# Nanobody substitutions against argininosuccinate lyase

The target is argininosuccinate lyase from Ignavibacteria bacterium, possibly a single domain of it: MKKAFYLAVFAVLFFAASQEVSAQAAQDFTLVNQTGVSIYQLHVSPSDTKMWGDDVLASGVLNSGTQTGIVFSPANEVCLYDIKVTDKDGSSLYWTGVDLCKYAEITLYYDFDKAEGTATFK

Starting nanobody, numbered sequentially along the chain: QVQLQESGGGLVQAGGSLRLSCAASGSISSLNTVGWYRQAPGKQRELVAHSYSDGSTDYADSVKGRFTISRDNAKNTVYLQMNSLKPEDTAVYYCNAIRKITPNSGIEYWGQGTQVTVSS

The structures and binding effects described here may be plausible, but all are computed rather than measured.

## I107G/Y109F

I107G/Y109F, in the binder's CDR3, probably improves binding and becomes the working design. I107 rests against target L93, whereas glycine only grazes target S92, L93 and Y94. Position 109 gains contact: tyrosine merely brushes target S91, but phenylalanine settles against target S91, L93 and Y110. Losing the hydroxyl may suit this largely nonpolar patch, although neither substitution is tested alone.

The pose also shifts. Binder R99 gains a salt bridge to target E116, and binder W110 meets target G90 and hydrogen-bonds through its backbone to target S91. Binder I98 leaves target Y94, and binder E108 loses its salt bridge to target K84.

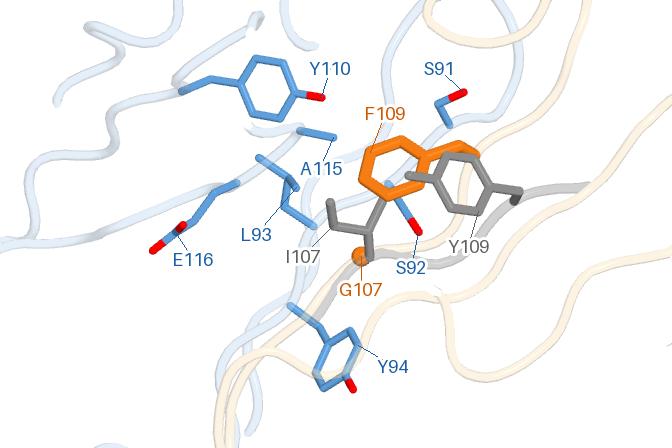
I107G/Y109F, with old side chains in gray, new ones in orange, and target S91, S92, L93, Y94, Y110, A115 and E116 in blue. These views use one predicted model apiece and draw its polar contacts as dashes; the text follows the consensus of the predictions, so the two can differ.

## S105G/F109Q

Against the working design, S105G/F109Q likely loses heavily on binding and is dropped. In CDR3, S105 lies against target W95, and F109 against target S91, L93 and Y110. The variant cannot be placed reliably on the target. Removing one side chain and turning the other into a polar amide could undermine both contact areas.

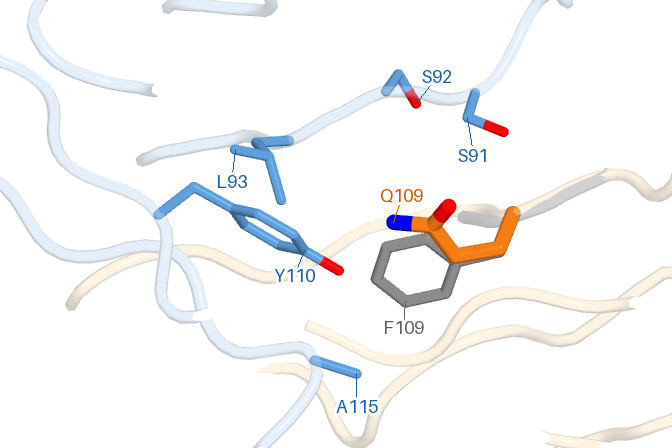
F109Q laid onto the earlier design's pose, beside target S91, S92, L93, Y110 and A115.

## P103A

P103A is likely a major setback, so proline stays. This CDR3 residue only skims target T96, yet the alanine variant has no dependable predicted pose. Contacts do not explain the loss. Proline restricts the backbone, so it may help hold the loop in shape.

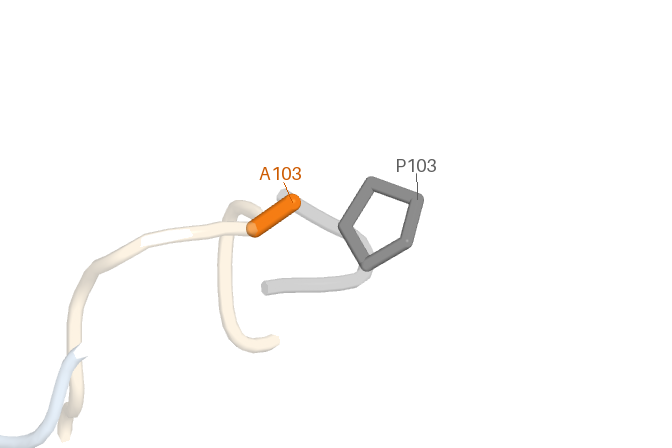
P103A laid onto the earlier design's pose, with no target residue close enough to draw.

## R99K/I101V

R99K/I101V probably strengthens binding, and both CDR3 substitutions are carried forward. Lysine keeps arginine's hydrogen bond to the backbone of target K114 and its salt bridge to target E116, and adds close contact with E116. Isoleucine at 101 touches target E116 and G117, while the shorter valine touches only E116. The pair may fit more snugly around the glutamate while preserving the charge pairing, but their contributions cannot be separated.

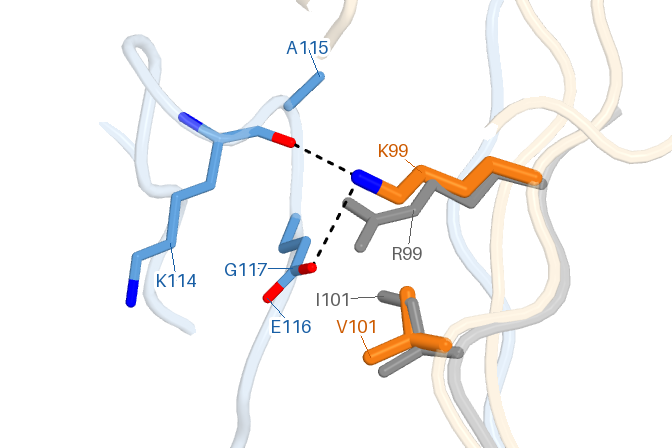
R99K/I101V with target K114, A115, E116 and G117.

## F109N

F109N likely binds far less well than the working design and is discarded. The binder's phenylalanine sits against target L93 and Y110, and with asparagine no clear binding arrangement emerges. Because this substitution comes alone, it points directly to position 109. A short polar amide presumably cannot replace a ring between a leucine and a tyrosine.

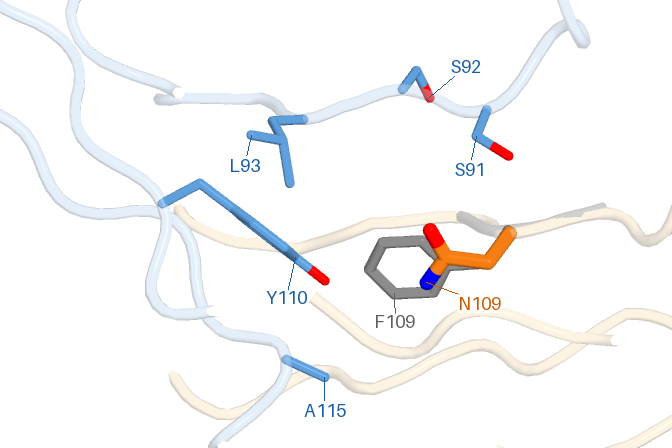
F109N laid onto the earlier design's pose, near target S91, S92, L93, Y110 and A115.

## S105M/F109H

S105M/F109H is likely a large step backward and is not kept. Methionine at 105 maintains serine's contact with target W95. Histidine at 109 still meets target Y110 but gives up phenylalanine's contact with target L93. A smaller, more polar ring may be a poor partner for leucine, though the methionine could also carry a cost.

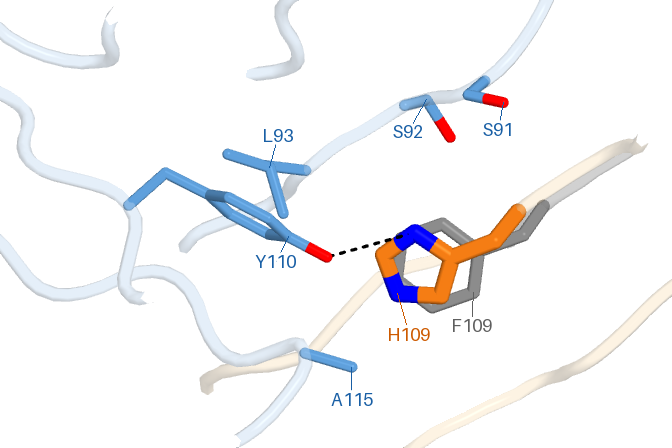
F109H with target S91, S92, L93, Y110 and A115.

## K99Q/F109Y

K99Q/F109Y probably impairs binding, leaving the working design unchanged. Neutral glutamine loses lysine's salt bridge and close contact with target E116, and hydrogen-bonds to the target backbone at A115 instead of K114. Tyrosine trades phenylalanine's firm seat on target L93 and Y110 for glancing contact with these residues and target S91 and A115. Binder Q1 also leaves target V37. Either the lost charge or the added hydroxyl could account for the decline.

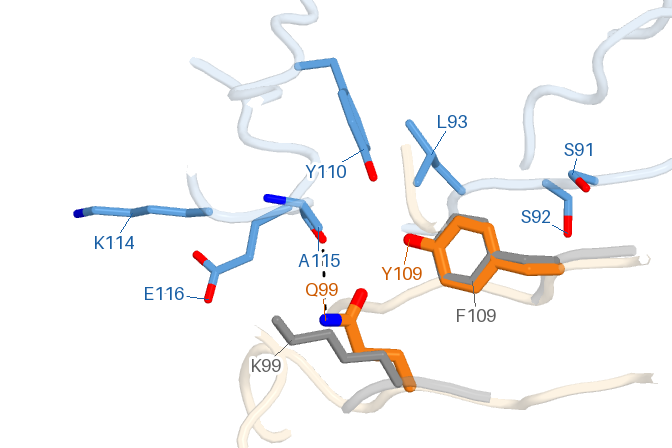
K99Q/F109Y with target S91, S92, L93, Y110, K114, A115 and E116.

## K100S/F109N

Compared with the working design, K100S/F109N likely loses by a wide margin and is set aside. In CDR3, K100 makes only faint contact with target Y94, while F109 leans on target L93 and Y110. The variant's placement is too uncertain to assign new contacts. F109N alone already does similar predicted damage, so this says little about K100S.

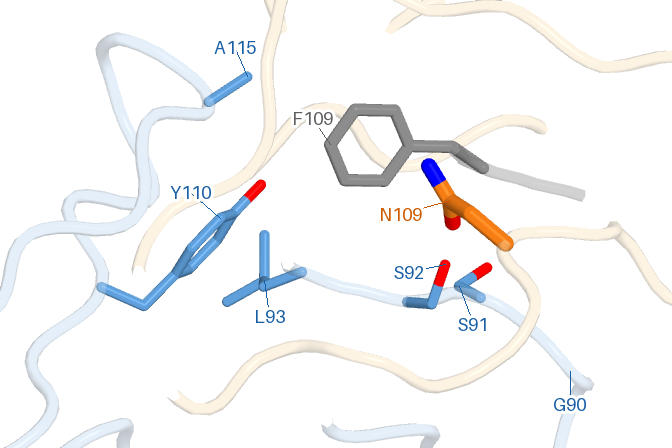
F109N from this variant laid onto the earlier design's pose, with target G90, S91, S92, L93, Y110 and A115.

## G107A/F109L

G107A/F109L is likely a setback and is not adopted. Alanine at 107, like glycine, just grazes target S92, L93 and Y94. Leucine at 109 loses phenylalanine's contact with target L93 and only brushes target S91, Y110 and A115. This suggests that the patch needs a flat ring as well as hydrophobicity, although an effect of the alanine cannot be excluded.

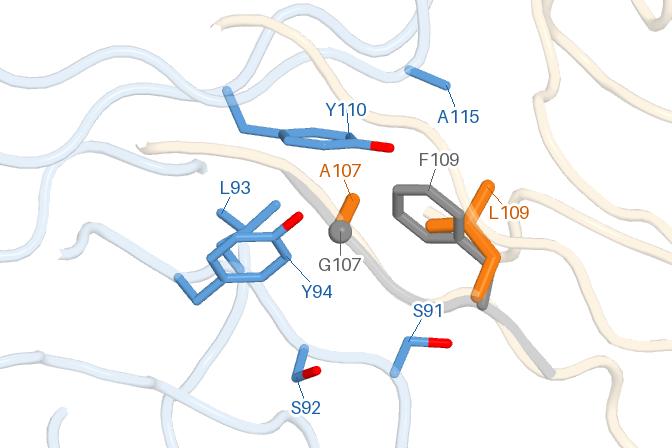
G107A/F109L with target S91, S92, L93, Y94, Y110 and A115.

## S105I/G107A

S105I/G107A probably weakens binding severely, so the working design stands. Binder S105 rests on target W95 and binder G107 lightly touches target S92, L93 and Y94, but the variant yields no trustworthy pose. A branched isoleucine might crowd the tryptophan, or alanine might restrict a backbone that glycine leaves flexible. The two effects are not separated.

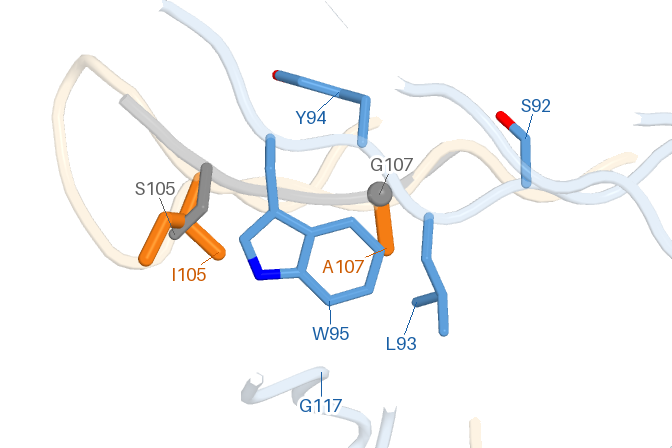
S105I/G107A with target S92, L93, Y94, W95 and G117.

## G106L

G106L likely falls far behind the working design on binding and is rejected. G106, in CDR3, forms a backbone-to-backbone hydrogen bond with target Y94. With leucine, the binder cannot be positioned with confidence. Such a bond brings the two main chains close together, and a bulky, branched side chain may obstruct that approach.

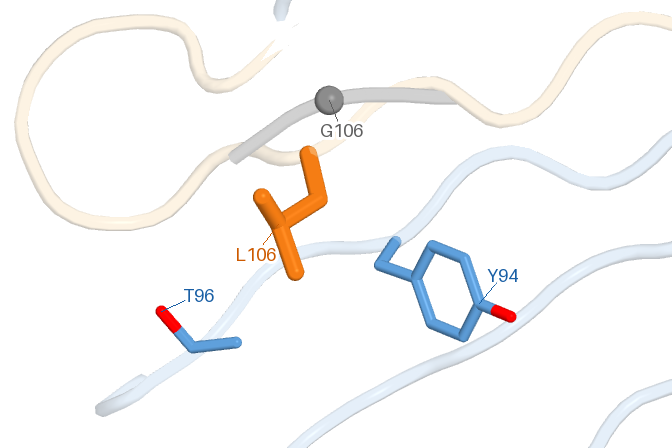
G106L with target Y94 and T96.

## G107M

G107M is likely a wash, and the working design keeps glycine. Where glycine only skims the target, methionine lies against target L93, Y110, A115 and E116. Binder I98 regains target Y94, binder E108 regains its salt bridge to target K84, and binder F109 picks up target S91.

In exchange, binder F109 leaves target L93, binder K99 fits less closely against target E116, and binder Q1 loses target V37. The gains and losses may cancel. Position 107 appears to have room for a long, flexible side chain, but one that competes with F109 for the same surface.

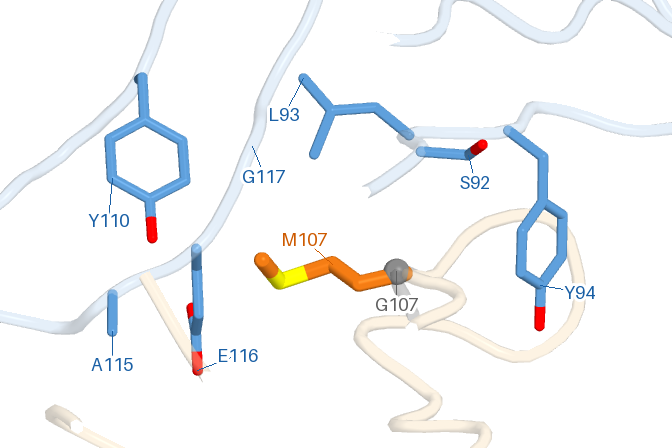
G107M with target S92, L93, Y94, Y110, A115, E116 and G117.

## G106S

G106S probably makes little difference to binding and is not carried forward. Serine preserves glycine's backbone hydrogen bond with target Y94 and also nestles against that residue. Binder Q112 gains a hydrogen bond to target D89, while binder N104 loses a backbone hydrogen bond to target T96. A small side chain seems to be tolerated here without a net benefit.

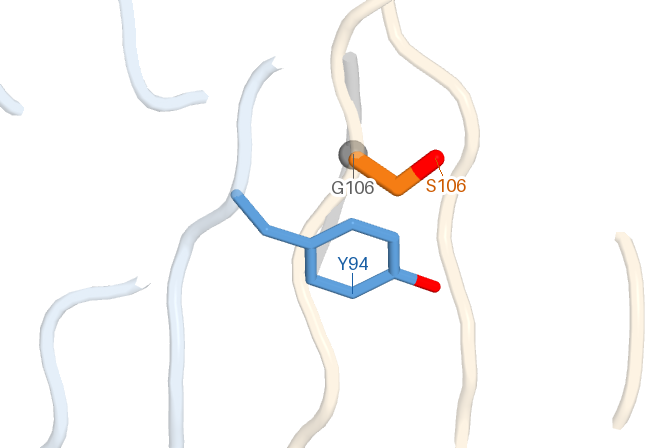
G106S with target Y94.

## L31F

Against the working design, L31F likely wins on binding by a large margin, and it is kept. Leucine at this CDR1 position has no consistent target contact, whereas phenylalanine reaches target A115. Binder F109 and framework Q3 also close in on target A115, and Q3 hydrogen-bonds to the backbone of target F112. Binder Q1 loses target V37.

The larger ring plausibly helps enclose the alanine's nonpolar methyl group, bringing CDR1, CDR3 and the framework together on one patch.

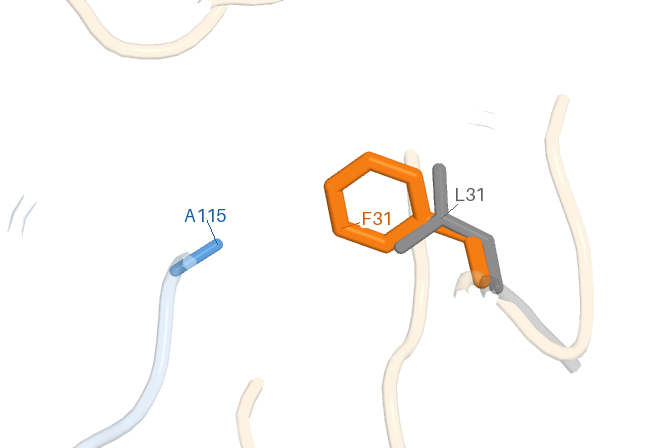
L31F with target A115.

## G106H

G106H is likely a setback, so glycine remains. Histidine retains the backbone hydrogen bond with target Y94 and adds close contact with it. Binder K99 gains contact with target A115, and binder N104 loses a backbone hydrogen bond to target T96. Serine makes much the same trade without a predicted penalty, so contacts alone do not explain the result. Together with G106L, it suggests that this position suits only small residues.

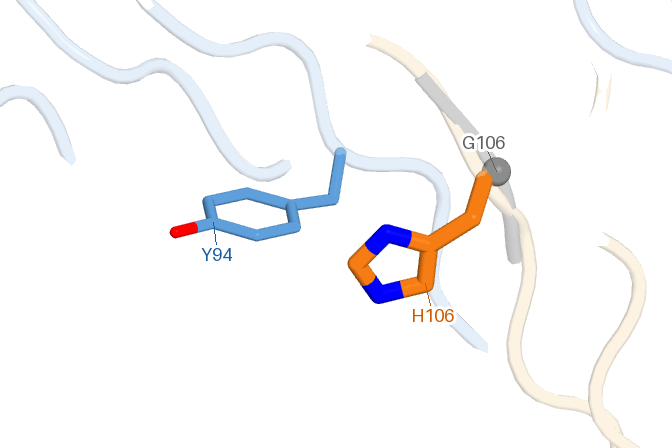
G106H with target Y94.

## Final design: L31F/R99K/I101V/I107G/Y109F

The best design overall is predicted to bind far better than the starting nanobody, and its interface is modelled with confidence.

Final sequence: QVQLQESGGGLVQAGGSLRLSCAASGSISSFNTVGWYRQAPGKQRELVAHSYSDGSTDYADSVKGRFTISRDNAKNTVYLQMNSLKPEDTAVYYCNAIKKVTPNSGGEFWGQGTQVTVSS

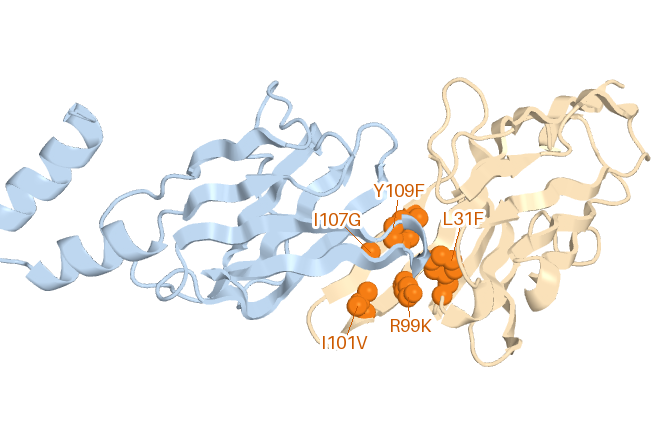
The whole final complex, with the target in pale blue, the binder in pale orange and the side chains that differ from the start as orange spheres.

## What the target wants from a binder

The predictions favor a CDR3 whose backbone runs along the target strand from G90 to T96. Binder N104, G106 and E108 pair with the backbone of target T96, Y94 and S92 respectively, and framework W110 extends the contact to target G90 and S91.

Among binder side chains, they favor phenylalanine at 109 against target L93, Y110 and A115, and another at 31 against target A115. Nearby, framework Q1, Q3 and S25 gather around target F112. A positive charge at binder 99 appears to suit target E116, with lysine and a valine at 101 the preferred pair. Binder 103 does better as proline and 106 as glycine or serine, while 107 accepts glycine or methionine.

The predictions argue against alanine at 103, bulky residues at 106 and asparagine at 109. Other replacements for F109, changes to S105 and a neutral residue at 99 also look unfavorable, although each is seen only alongside another substitution.